The target is a relaxase/mobilization nuclease domain-containing protein from Gammaproteobacteria.

Target sequence: MIADAKLTGSIAKGISVARYMLDPDAKQQDSDVKTMQKAESSERVLHIETDLANPILITDSPKASAQSFIREIVDWNQRNRPGKKDSQSQWEHRVISFHSSDSQKLDAGTACKLARESLDMVAPGQRPALFVVHGDTAHLHVHMLYATVNEKGKIFNTKTIAFGSRLWRAWKLSITCIV

Starting minibinder sequence: NRLREELEEMFPDVVEEGIEQRKKNAEEYDEYYDEEKEKAEVVEDVRSAVEKIYIRRVEVMAAKANQ

All structures and binding effects described here are inferred by computation, not observed in experiments.

## Trial 1: V60G

The binder with V60G is predicted to outbind the starting design. In the binder's second helix, Val60 rests against the target's Cys177, which glycine only grazes. Elsewhere, binder Arg22 gains contact with target Pro124. Removing the branched side chain may let the helix settle more comfortably. This variant becomes the reference, the best design so far and the basis for further mutations.

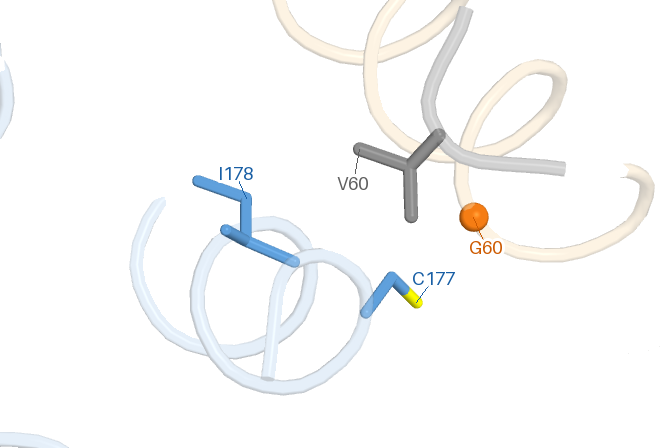
V60G beside target Cys177 and Ile178, with the old side chain gray, the new one orange and target residues blue. Throughout, dashed lines are the polar contacts of just the one model drawn; the text counts only contacts that most of the models share.

## Trial 2: R22N+R56K

If R22N+R56K is introduced, the predicted verdict is severe impairment. In the reference, Arg22 in the first helix lies against target Pro124 and Phe156. Binder Arg56, in the second, forms a salt bridge with target Glu117, hydrogen-bonds to Ser174 and touches Ile178. The variant cannot be placed reliably on the target. Lysine keeps the charge without arginine's broad hydrogen-bonding head, but either mutation could be responsible.

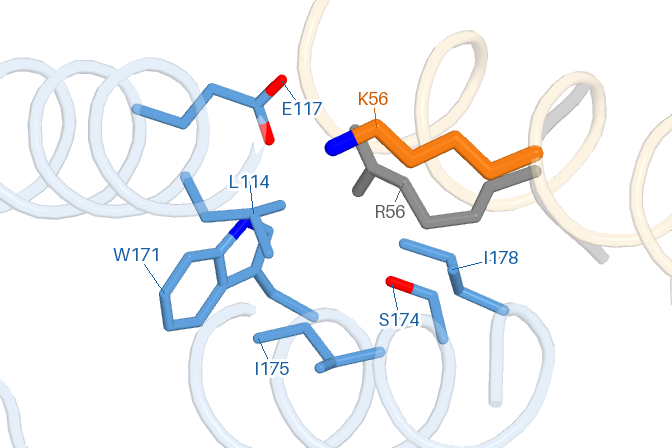
R56K, laid onto the reference pose, near target Glu117, Ser174 and Ile178.

## Trial 3: E41N+R57Y

The next variant, E41N+R57Y, is modelled as a looser binder than the reference. Both positions lie in the second helix. Neutral Asn41 gives up the salt bridges from Glu41 to target Lys152 and Lys154, while binder Tyr57 keeps the arginine's contact with target Cys177 but loses Ser174. Leaving the lysines without this acidic partner is a plausible cost.

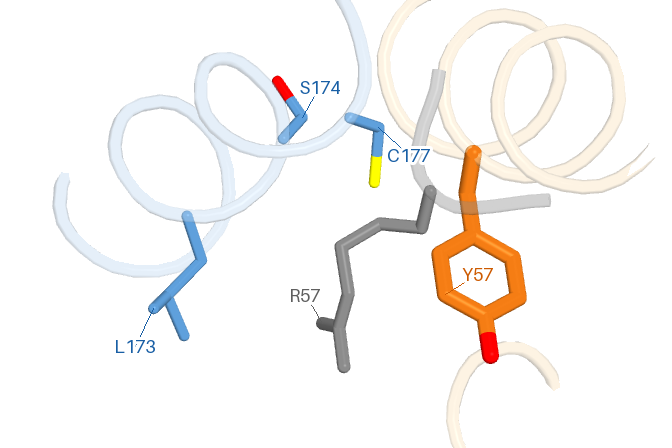
R57Y beside target Leu173, Ser174 and Cys177.

## Trial 4: E31D+R57Y

Checked in silico, E31D+R57Y looks about even with the reference, which stays unchanged. Glu31, in the loop between the binder's helices, pairs with target Arg81, lies against Lys154 and hydrogen-bonds to the Ile155 backbone. The shorter aspartate keeps only the Arg81 salt bridge, which may be the essential part. Since R57Y is tolerated here, E41N becomes the likelier cause of the previous loss.

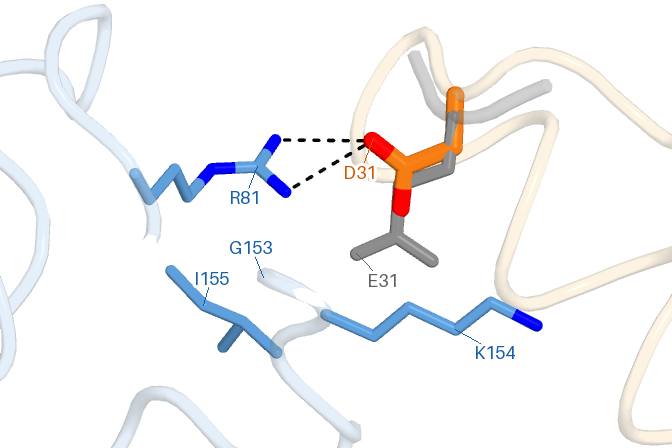
E31D near target Arg81, Lys154 and Ile155.

## Trial 5: M10I+V50L

The binder with M10I+V50L is predicted to outbind the reference. In the first helix, Ile10 largely withdraws from target Ala170, which methionine contacts. In the second, Leu50 reaches target Leu167, which valine only brushes. Binder Asp13 also settles against target Arg166. The closer leucine pairing could explain the gain, though neither mutation is tested alone. Both are carried forward.

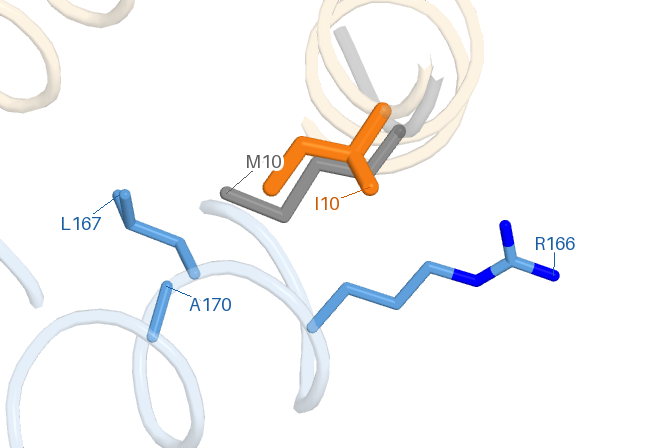
M10I near target Arg166, Leu167 and Ala170.

## Trial 6: E17Y+Y29I

With E17Y+Y29I, the computed verdict is severe impairment. In the reference's first helix, Glu17 lies against target Gly164 and Arg166. Binder Tyr29 spreads across target Gln88, Ile155, Phe156 and Asn157, while its backbone hydrogen-bonds to Arg81. No dependable bound arrangement emerges for the variant. Isoleucine probably cannot cover the ring's footprint, and a bulky Tyr17 may add to the problem.

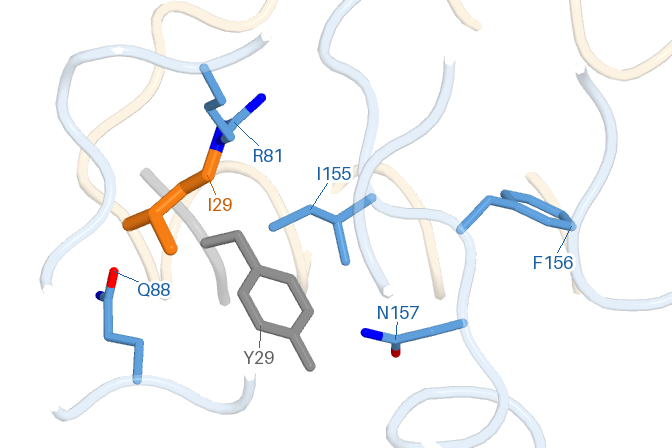
Y29I among target Arg81, Gln88, Ile155, Phe156 and Asn157.

## Trial 7: Y29R+R57K

Y29R+R57K yields a binder predicted to be far looser than the reference. Binder Lys57 preserves the contacts with target Ser174 and Cys177, but Arg29 engages only Ile155 out of the tyrosine's partners. The neighboring binder residues Glu28 and Glu31 also lose packing. This points to position 29, where a flexible cation seems a poor substitute for an aromatic ring.

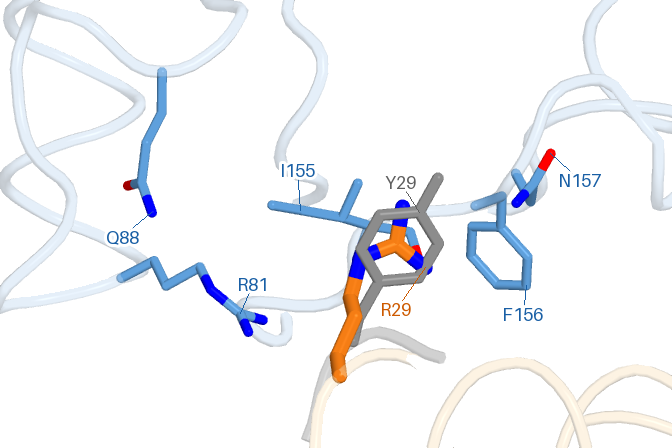
Y29R among target Arg81, Gln88, Ile155, Phe156 and Asn157.

## Trial 8: R22A

In silico, R22A looks like a downgrade in binding. Binder Arg22 sits close to the similarly charged target Lys154, yet also leans on Phe156. Alanine makes no lasting contact. The long side chain's contact with the aromatic ring is apparently worth more than relief from charge repulsion.

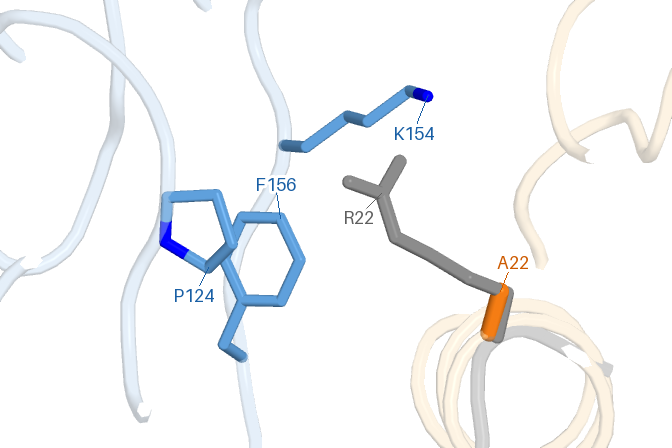
R22A near target Pro124, Lys154 and Phe156.

## Trial 9: V14M+E41Q

The binder with V14M+E41Q is predicted to underperform the reference. Met14, in the first helix, touches the same target residues as valine, Arg166 and Leu167. Binder Gln41 loses both salt bridges and only skims target Lys152. Glutamine is about the size of glutamate, so this result suggests that charge matters at position 41, although methionine may share the blame.

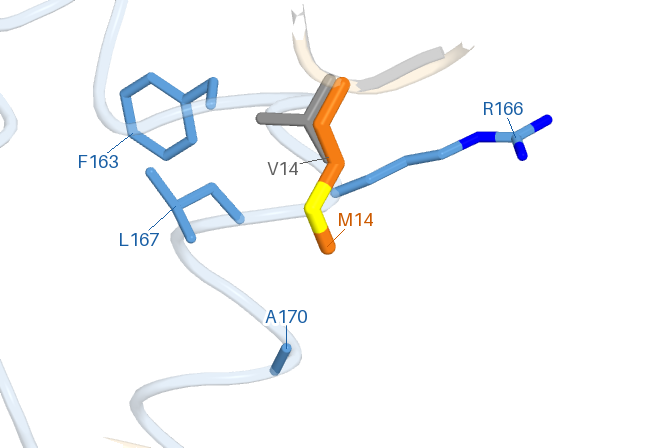
V14M near target Phe163, Arg166, Leu167 and Ala170.

## Trial 10: G60A

If G60A is introduced, the predicted verdict is essentially no change. The binder's added methyl group restores contact with target Cys177 without evident benefit. Both small residues seem to suit the site, and the reference keeps glycine.

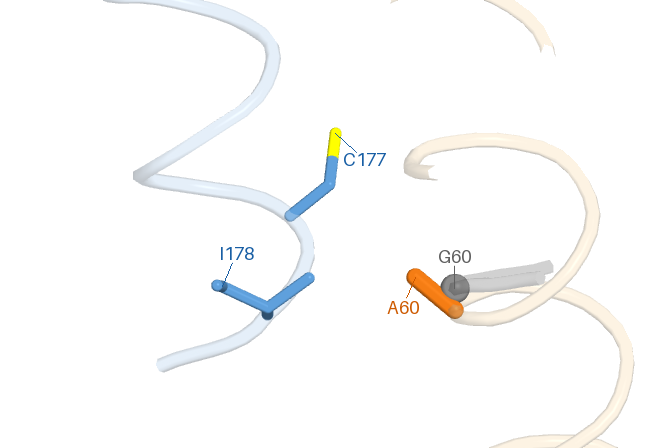
G60A beside target Cys177 and Ile178.

## Trial 11: E6Y

The E6Y variant is modelled as a far looser binder than the reference. Neither glutamate nor tyrosine at this early position in the first helix contacts the target steadily. Small shifts occur elsewhere, such as binder Glu41 losing its packing against target Lys152, but the contacts do not explain so large a drop.

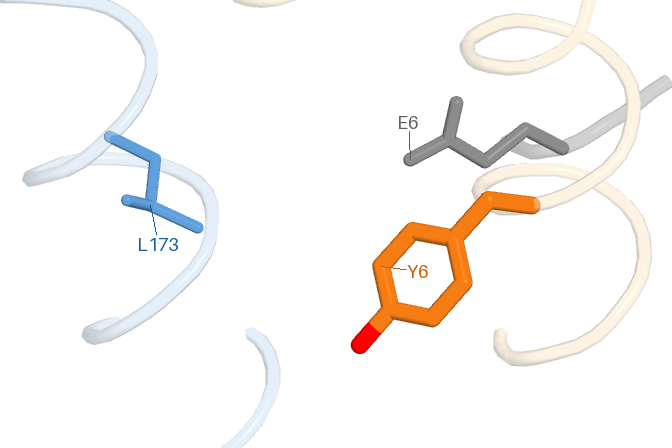
E6Y with target Leu173.

## Trial 12: Q21E+L50K

Checked computationally, Q21E+L50K looks like a major downgrade. Gln21, in the first helix, hydrogen-bonds to target Thr160 and touches Ala162, whereas glutamate hardly reaches Thr160. Binder Lys50 abandons the leucine's contact with target Leu167. Both mutations put charge where a neutral side chain fits, and their costs cannot be separated.

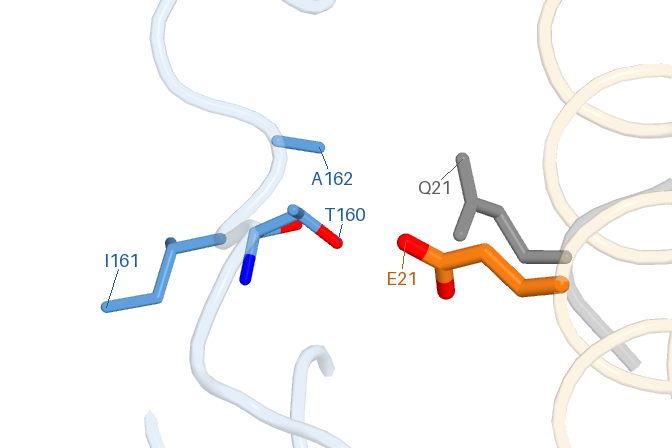
Q21E near target Thr160, Ile161 and Ala162.

## Trial 13: D30S+I53A

The binder with D30S+I53A is predicted to fall far below the reference. Asp30, in the binder's loop, forms a salt bridge with target Lys85, and Ile53, in the second helix, nestles against target Ala170, Trp171 and Ser174. The variant's position on the target is uncertain. Alanine probably leaves a largely hydrophobic patch unfilled, though losing the acid may also matter.

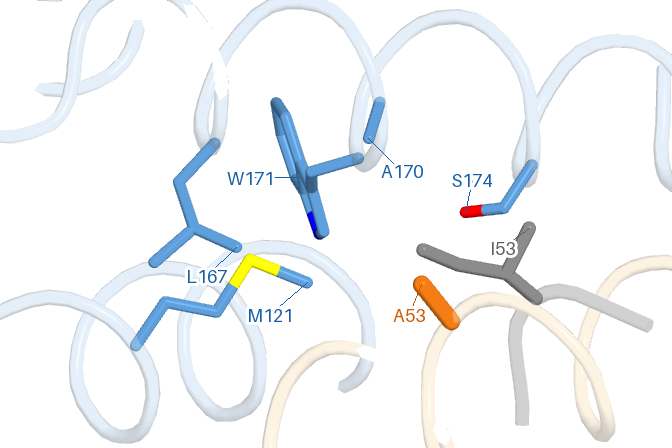
I53A near target Met121, Leu167, Ala170, Trp171 and Ser174.

## Trial 14: E27K+V46A

With E27K+V46A, the computed verdict is improvement. Position 27, in the first helix, has no persistent target contact before or after, and Ala46, in the second, gives up valine's contact with target Phe163. The gains appear elsewhere: binder Glu17 hydrogen-bonds to the backbone of target Arg166, and binder Gln21 bonds to the Val122 backbone and meets Phe156. The pair may let the first helix seat differently, and both mutations join the reference.

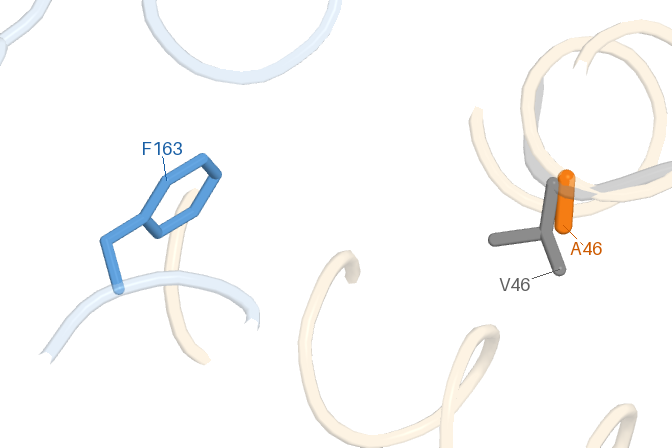
V46A beside target Phe163.

## Trial 15: Y29N+G60I

Y29N+G60I gives a binder expected to be looser than the reference. Binder Asn29 hydrogen-bonds to target Gln88, Asn157 and the Ile155 backbone, but loses Phe156, as does binder Gln21. Binder Ile60 adds packing against target Cys177 and Ile178. The new polar bonds may not make up for the ring, and isoleucine restores the branching whose removal helped in the first trial.

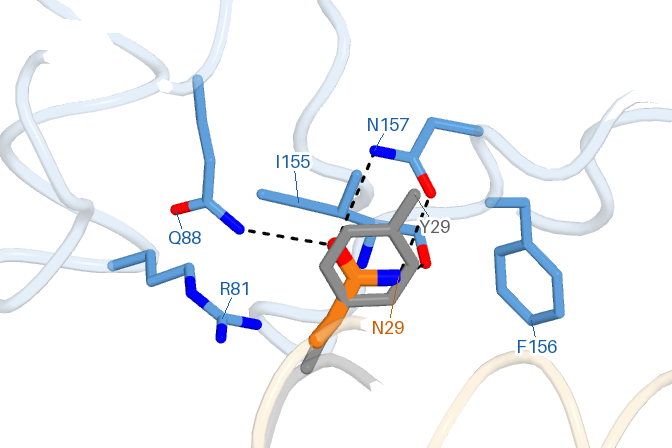
Y29N among target Arg81, Gln88, Ile155, Phe156 and Asn157.

## Trial 16: E31D+R56A

In silico, E31D+R56A looks like a steep downgrade. Binder Asp31 again keeps only its salt bridge to target Arg81. Binder Ala56 loses the Glu117 salt bridge, the Ser174 hydrogen bond and the Ile178 contact on the target. A new bridge from binder Lys52 to target Asp120 does not compensate. Because E31D was tolerated earlier, R56A is the likelier cause.

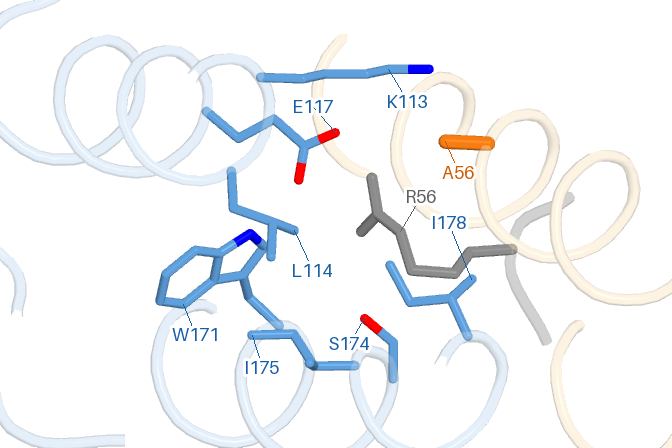
R56A near target Lys113, Glu117, Ser174 and Ile178.

## Trial 17: K37E+R56Q

The binder with K37E+R56Q is predicted to underperform the reference badly. Lys37, in the second helix, lies near target Lys152, so reversing its charge could in principle help. Neutral Gln56, however, cannot form a salt bridge with target Glu117. No trustworthy complex is obtained, consistent with the other replacements of binder Arg56, although each came with a second mutation.

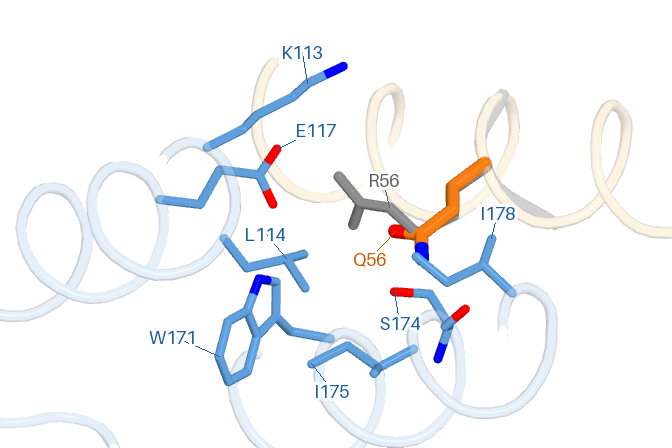
R56Q, laid onto the reference pose, near target Lys113, Glu117, Ser174 and Ile178.

## Trial 18: E28L+E31A

If E28L+E31A is introduced, the predicted verdict is severe impairment. Leu28, late in the first helix, cannot keep glutamate's hydrogen bond to target Asn157. Binder Ala31 loses every steady contact, including the bridge to target Arg81 that aspartate preserves. This polar part of the target seems poorly served by hydrocarbon side chains.

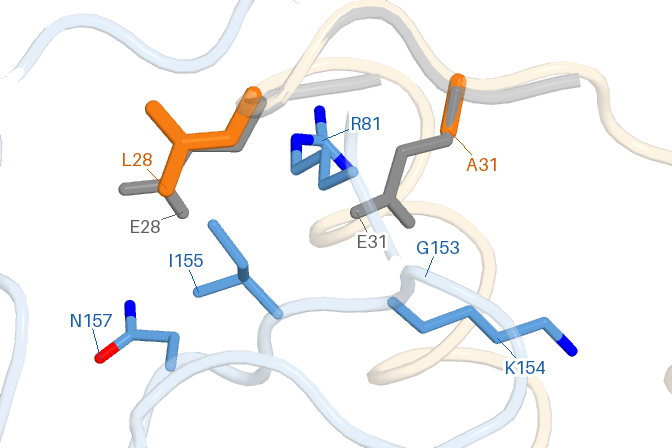
E28L+E31A near target Arg81, Lys154, Ile155 and Asn157.

## What the predictions favor

The best design, from trial 14, carries M10I+E27K+V46A+V50L+V60G. It is predicted to bind far better than the starting design, with a confidently modelled interface.

Final sequence: NRLREELEEIFPDVVEEGIEQRKKNAKEYDEYYDEEKEKAEVVEDARSALEKIYIRRVEGMAAKANQ

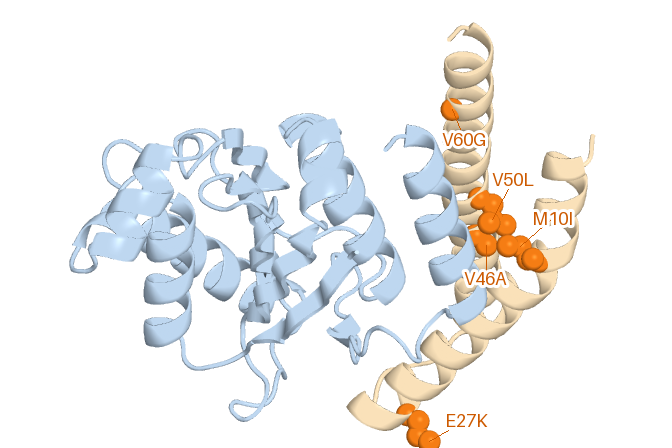
The final complex, with the target pale blue, the binder pale orange and side chains that differ from the start as orange spheres.

Against the target's helices, the predictions favor arginine at binder position 56 to engage Glu117 and Ser174, and a substantial hydrophobic residue such as Ile53 against Ala170 and Trp171. Binder Val14 covers target Leu167, while binder Asp13 and Glu17 attend to target Arg166. Leucine is preferred at position 50, although its contact with target Leu167 is not steady in the final model. Position 57 appears more tolerant, and position 60 does best with glycine or alanine.

Around the target's strand from Lys154 to Phe156 and the nearby loops, the predictions favor an aromatic Tyr29, a long Arg22 and a neutral, polar Gln21 on the binder. Acids suit the surrounding rim: binder position 31 for target Arg81, 41 for Lys152, 38 for Lys154 and 28 for Asn157.

The changes to avoid are replacing binder Arg56 or Tyr29, trimming Arg22 or Ile53, neutralizing the acids at 28, 31 and 41, adding charge at 21 or 50, and placing tyrosine at 6. Much of this rests on paired mutations, so the individual preferences remain inferences.